# Fitting a nanobody to coenzyme PQQ synthesis D

How can a binder cover a surface where hydrophobic side chains lie beside acidic ones? This largely helical site on coenzyme PQQ synthesis D poses that problem, because burying hydrocarbon tends to pay, whereas burying an unpartnered charge is costly.

Target sequence: MKRSEDFSLRNVGGQDILVPLGAKVLDMNALITLNATGRIVWELLAQDRSLEYLVTEVVKEFDIDEDSARGDVQAFLNELGRLGLLKT

Starting nanobody: EVQLVESGGGLVQPGGSLRLSCAASGFSFRLSDLYWVRQAPGKGLEWVATITSEDGSTYYVDSVKGRFTISRDNAKKSLYLQMNSLRAEDTAVYYCARGIPFIDPPDPRHMPFDYRGQGTLVTVSS

All structures here are computed, so every effect on binding is a prediction rather than a measurement. Numbering is sequential along each chain and follows no antibody scheme.

Initially, the binder's CDR1 loop meets target Phe62, Ile64 and Asp72, CDR2 reaches target Ala36, and CDR3 spans the helices and the strand at target Thr33. Each variant is compared with the reference, the best design so far.

1. Problem: What follows from changing binder aspartate 104 to glutamine in CDR3? Solution: The variant ranks higher and becomes the reference. The main-chain hydrogen bond and packing with target Thr33 persist, while packing against target Asn35 drops away. Shedding a negative charge may suit this acidic site.

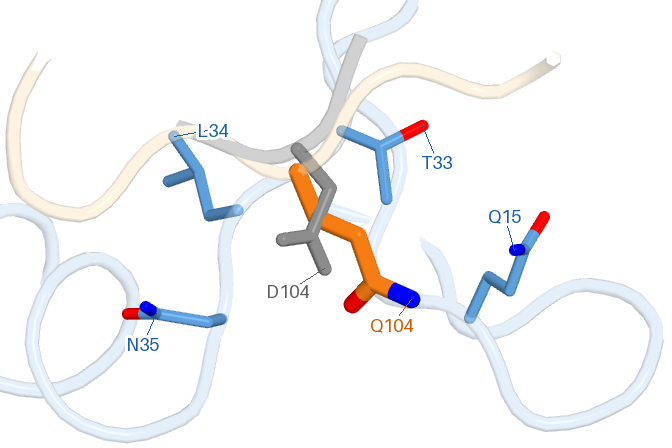
Aspartate 104 to glutamine, with the old side chain gray, the new one orange, and target residues including Thr33 and Asn35 blue. Here and below, any dashes link polar atoms that lie close in one sampled model; the text counts only contacts that most of the models share.

2. Problem: Does changing binder glycine 26 to tyrosine in CDR1 matter? Solution: It is predicted to be neutral, and glycine stays. Either residue only grazes target Ser68, so the ring appears to add little.

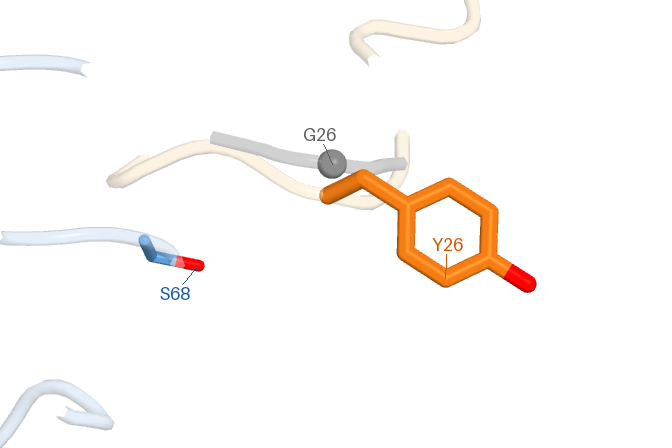
Glycine 26 to tyrosine, beside target Ser68.

3. Problem: What about binder glycine 26 to threonine? Solution: This variant ranks lower. The faint contact with target Ser68 disappears. Since tyrosine is tolerated, the cause may be threonine's branching next to the backbone rather than its size.

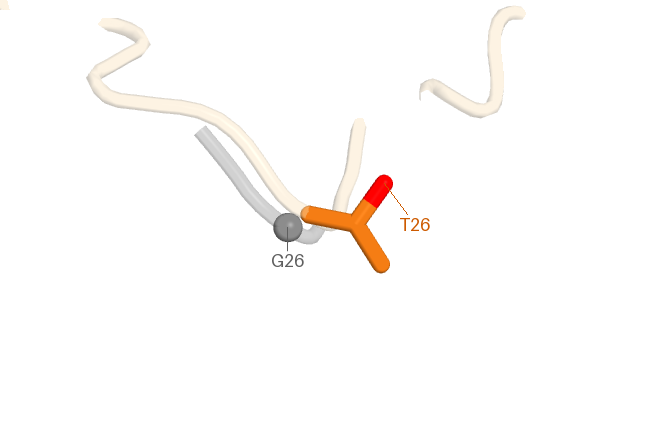
Glycine 26 to threonine, with no target residue near enough to draw.

4. Problem: How does binder serine 28 to tyrosine fare in CDR1? Solution: It is predicted to be strongly deleterious. Serine hydrogen-bonds to target Asp72 through both backbone and hydroxyl. The variant cannot be placed reliably on the target, so crowding by the ring is only a guess.

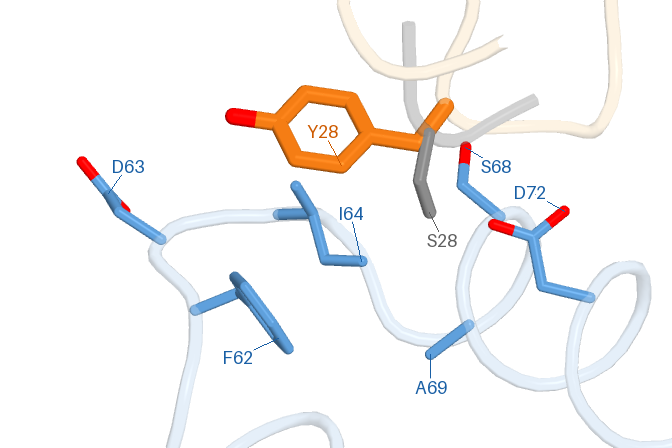
Serine 28 to tyrosine, near target Phe62, Ile64 and Asp72.

5. Problem: And binder serine 28 to tryptophan? Solution: The change is computed to be unfavorable. Tryptophan rests against target Phe62 and Ile64 and keeps the backbone bond to target Asp72, but loses the side-chain bond. The added packing apparently fails to compensate.

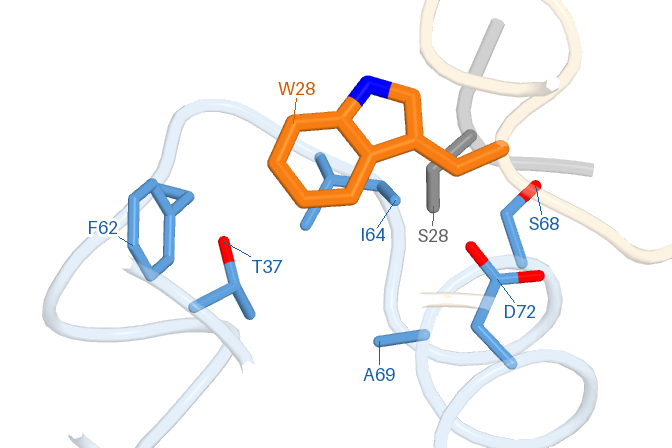
Serine 28 to tryptophan, with target Phe62, Ile64 and Asp72.

6. Problem: What happens on changing binder phenylalanine 27 to histidine and leucine 31 to isoleucine, both in CDR1? Solution: The pair ranks far lower. In the reference, Phe27 brushes target Ser68 and Asp72, and binder Leu31 lies against target Ile64. The variant has no dependable bound arrangement, and neither change can be blamed alone.

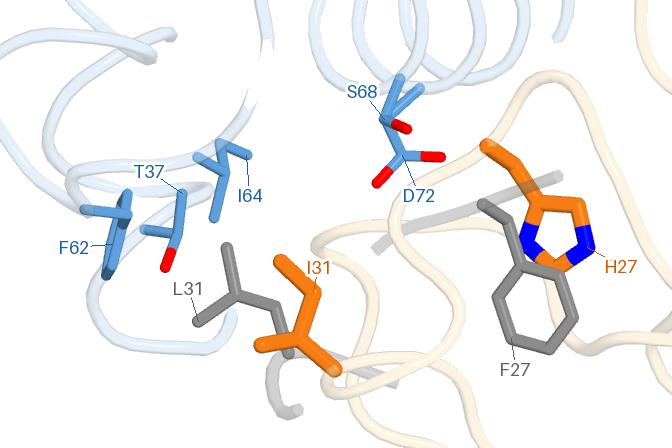
Phenylalanine 27 to histidine and leucine 31 to isoleucine, near target Ile64, Ser68 and Asp72.

7. Problem: What does binder phenylalanine 102 to isoleucine do in CDR3? Solution: It is predicted to impair binding severely. Phenylalanine nestles among target Thr37, Gly38, Asp72, Val73 and Phe76, with a main-chain hydrogen bond to target Asn35. The variant's placement is uncertain, perhaps because a smaller, branched side chain cannot fill that pocket.

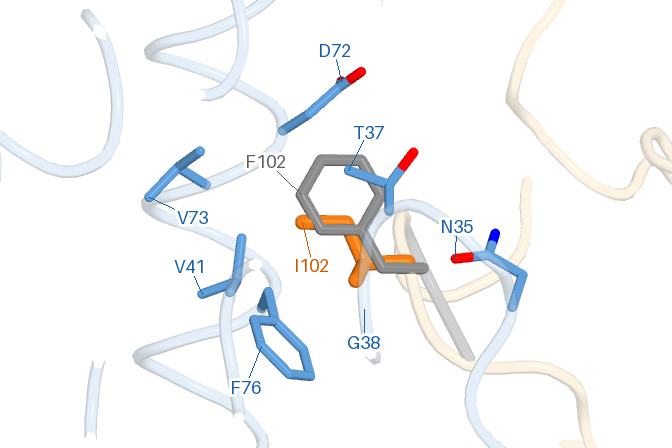
Phenylalanine 102 to isoleucine, among target Thr37, Val73 and Phe76.

8. Problem: How do binder serine 28 to alanine and proline 101 to alanine fare together? Solution: They are computed to be highly unfavorable. The changes remove the hydroxyl that bonds to target Asp72 and the rigid CDR3 ring that sits against target Asp72 and Ala75. No reliable complex emerges, and either loss could be responsible.

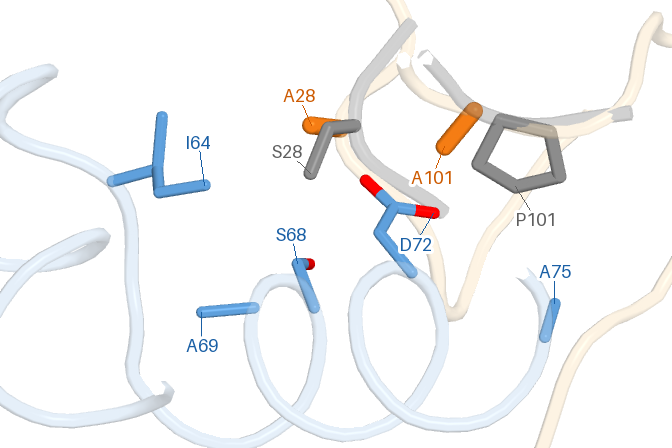
Serine 28 to alanine and proline 101 to alanine, near target Asp72 and Ala75.

9. Problem: What comes of binder aspartate 33 to asparagine in CDR1 with proline 106 to histidine in CDR3? Solution: The pair is predicted to be beneficial, and both changes are kept. Pro106 only skims target Met28, Leu31 and Thr33, whereas histidine hydrogen-bonds to the backbone of target Met28. Binder position 33 has no stable contact before or after. The new bond, the lost charge or both may contribute.

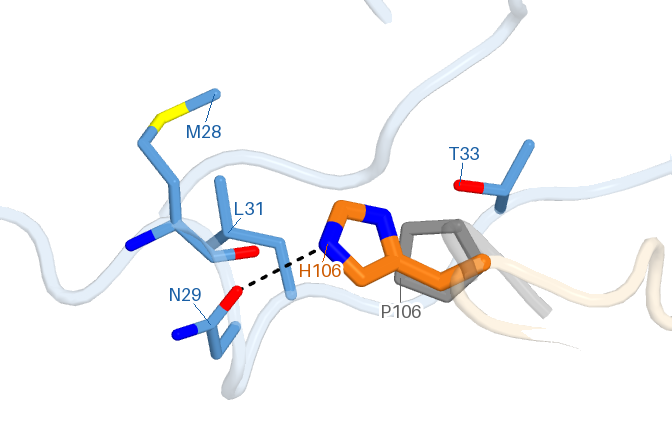
Proline 106 to histidine, beside target Met28, Leu31 and Thr33.

10. Problem: Where does binder histidine 110 to aspartate, in CDR3, rank? Solution: It ranks higher and joins the reference. Neither residue touches the target consistently, so contacts do not explain the gain. It also shows that added negative charge is not always penalized.

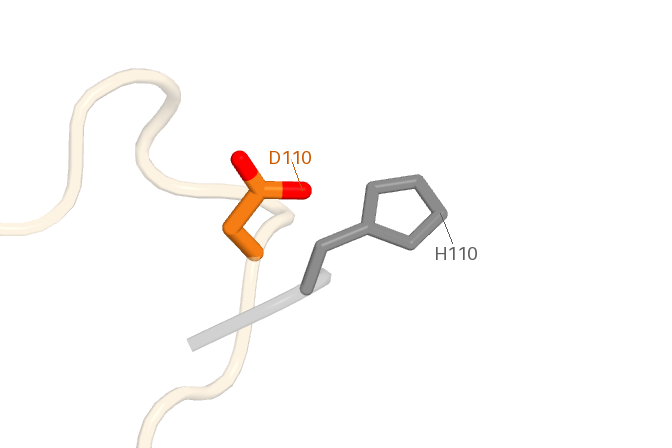
Histidine 110 to aspartate, with no target residue within drawing range.

11. Problem: What is the effect of binder serine 28 to histidine? Solution: The variant ranks far lower. Histidine preserves the hydrogen bonding to target Asp72 and adds packing against target Ile64 and Ser68. However, binder Arg30 loses its bond to the backbone of target Phe62, and binder Leu31 leaves target Phe62 and Ile64. The larger residue seems to displace its neighbors.

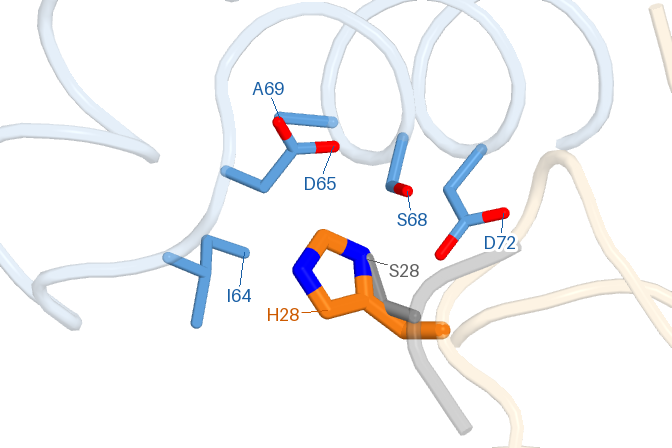
Serine 28 to histidine, near target Ile64, Ser68 and Asp72.

12. Problem: What if binder glutamate 54 to aspartate, in CDR2, accompanies proline 101 to glutamine? Solution: The combination is predicted to be strongly deleterious. The shorter acid gives up packing with target Asn35 and a bond to the backbone of target Ala36. Glutamine gains a hydrogen bond to target Asp72 but leaves target Ala75, and binder Ile103 parts from target Glu79. These losses plausibly outweigh the new bond.

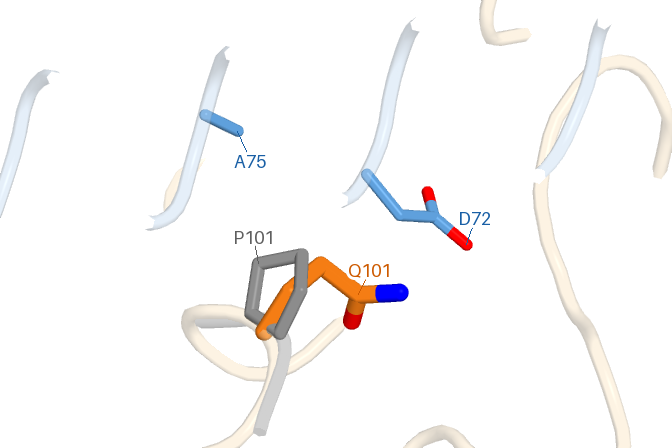
Proline 101 to glutamine, beside target Asp72 and Ala75.

13. Problem: How do binder isoleucine 100 to valine and glutamine 104 to isoleucine perform in CDR3? Solution: They are computed to be very unfavorable. Valine still meets target Glu79, while Ile104 keeps the contacts with target Thr33 and adds packing against target Leu34 and Asn35. The contacts leave this large drop unexplained.

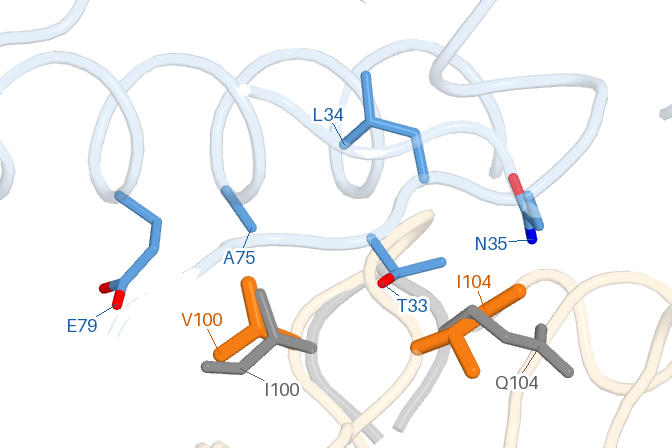
Isoleucine 100 to valine and glutamine 104 to isoleucine, with target Thr33, Leu34, Asn35 and Glu79.

14. Problem: What results from binder phenylalanine 102 to threonine? Solution: Binding is predicted to be greatly impaired. The reference ring fills its pocket, here also reaching target Val41, while the variant finds no trustworthy position. As with isoleucine, lost aromatic bulk is a likely cause.

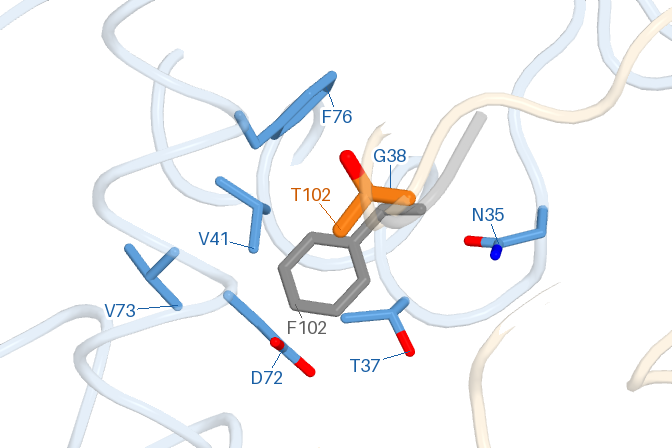
Phenylalanine 102 to threonine, among target Val41, Val73 and Phe76.

15. Problem: How does binder isoleucine 103 to histidine, in CDR3, compare? Solution: It ranks far lower. Isoleucine lies against target Ile32, Phe76 and Glu79. The variant's contacts cannot be assigned with confidence, but a polar ring may suit this largely hydrophobic patch poorly.

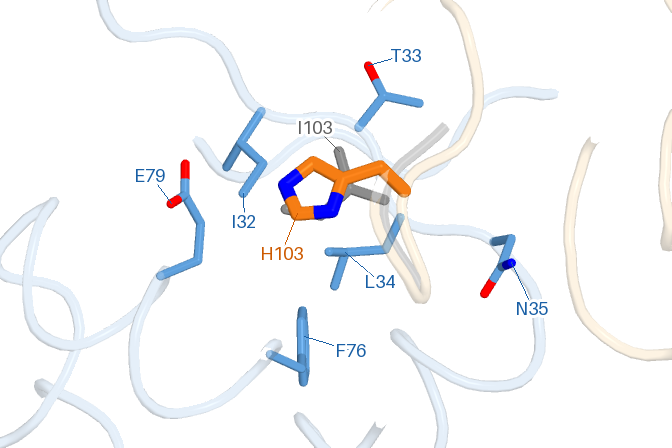
Isoleucine 103 to histidine, near target Ile32, Phe76 and Glu79.

16. Problem: What do binder aspartate 107 to glutamate and phenylalanine 113 to isoleucine do in CDR3? Solution: They are predicted to improve binding, and both carry forward. Neither position holds a lasting target contact before or after. An effect on loop shape is possible, though the contacts offer no explanation.

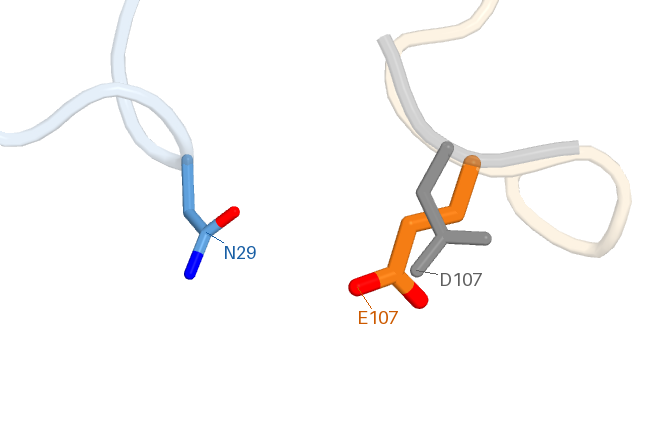
Aspartate 107 to glutamate, near target Asn29.

17. Problem: What about binder arginine 98 to asparagine, at the base of CDR3? Solution: The change is computed to be highly unfavorable. Arginine forms a salt bridge with target Asp72, whereas asparagine makes no persistent contact. It probably lacks both the reach and the charge required.

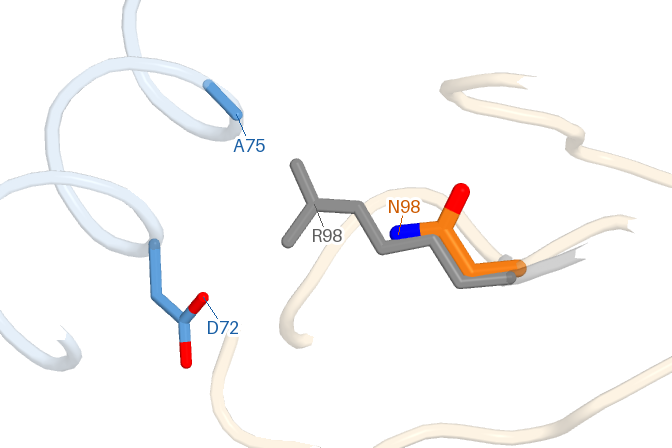
Arginine 98 to asparagine, with target Asp72 and Ala75.

18. Problem: How does binder serine 28 to tyrosine fare alongside aspartate 114 to methionine in CDR3? Solution: The variant ranks far lower. Methionine settles against target Ala75, which aspartate only grazes, and tyrosine meets target Ile64. Yet the side-chain bond to target Asp72 vanishes, binder Leu31 leaves target Ile64, and binder Ile103 leaves target Glu79. Tyrosine is the likelier cause, given its earlier result alone.

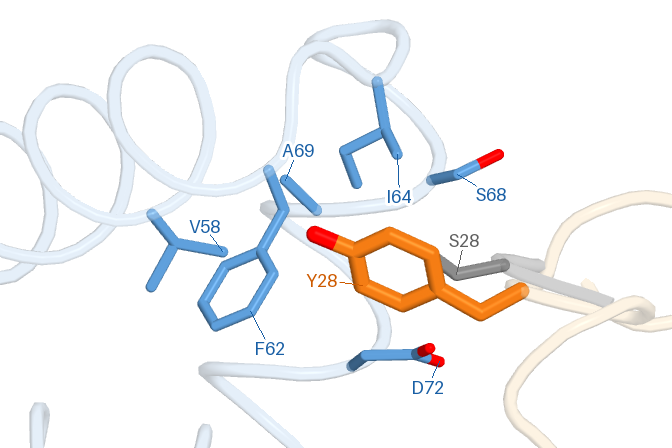
Serine 28 to tyrosine, among target Phe62, Ile64 and Asp72.

The best design is variant 16, which ranks far higher than the start, although confidence in its modeled interface is moderate. It combines aspartate 33 to asparagine, aspartate 104 to glutamine, proline 106 to histidine, aspartate 107 to glutamate, histidine 110 to aspartate and phenylalanine 113 to isoleucine.

Final nanobody: EVQLVESGGGLVQPGGSLRLSCAASGFSFRLSNLYWVRQAPGKGLEWVATITSEDGSTYYVDSVKGRFTISRDNAKKSLYLQMNSLRAEDTAVYYCARGIPFIQPHEPRDMPIDYRGQGTLVTVSS

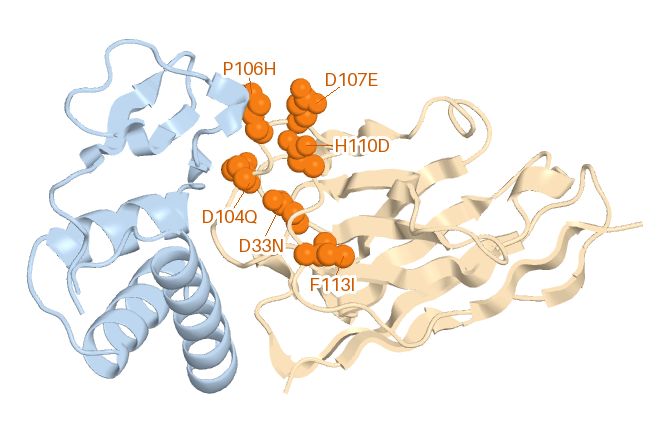
The final complex, with the target pale blue, the binder pale orange and side chains that differ from the start as orange spheres.

The predictions favor a binder that partners target Asp72 with a long, positive arginine at 98 and a small, hydrogen-bonding serine at 28. They also favor an aromatic ring at binder position 102 and an aliphatic side chain at 103, both against target Phe76, with backbone bonds to target Thr33 and Asn35. Glutamine is preferred to aspartate at binder position 104. Binder Leu31, Ile100 and Pro101 supply packing and His106 bonds to the target backbone, though each is tested only in paired changes.

The changes predicted to be worth avoiding are bulk at binder position 28, smaller branched residues at 102, a polar ring at 103 and loss of the salt bridge at 98. A new contact appears to be a poor trade when it costs established ones.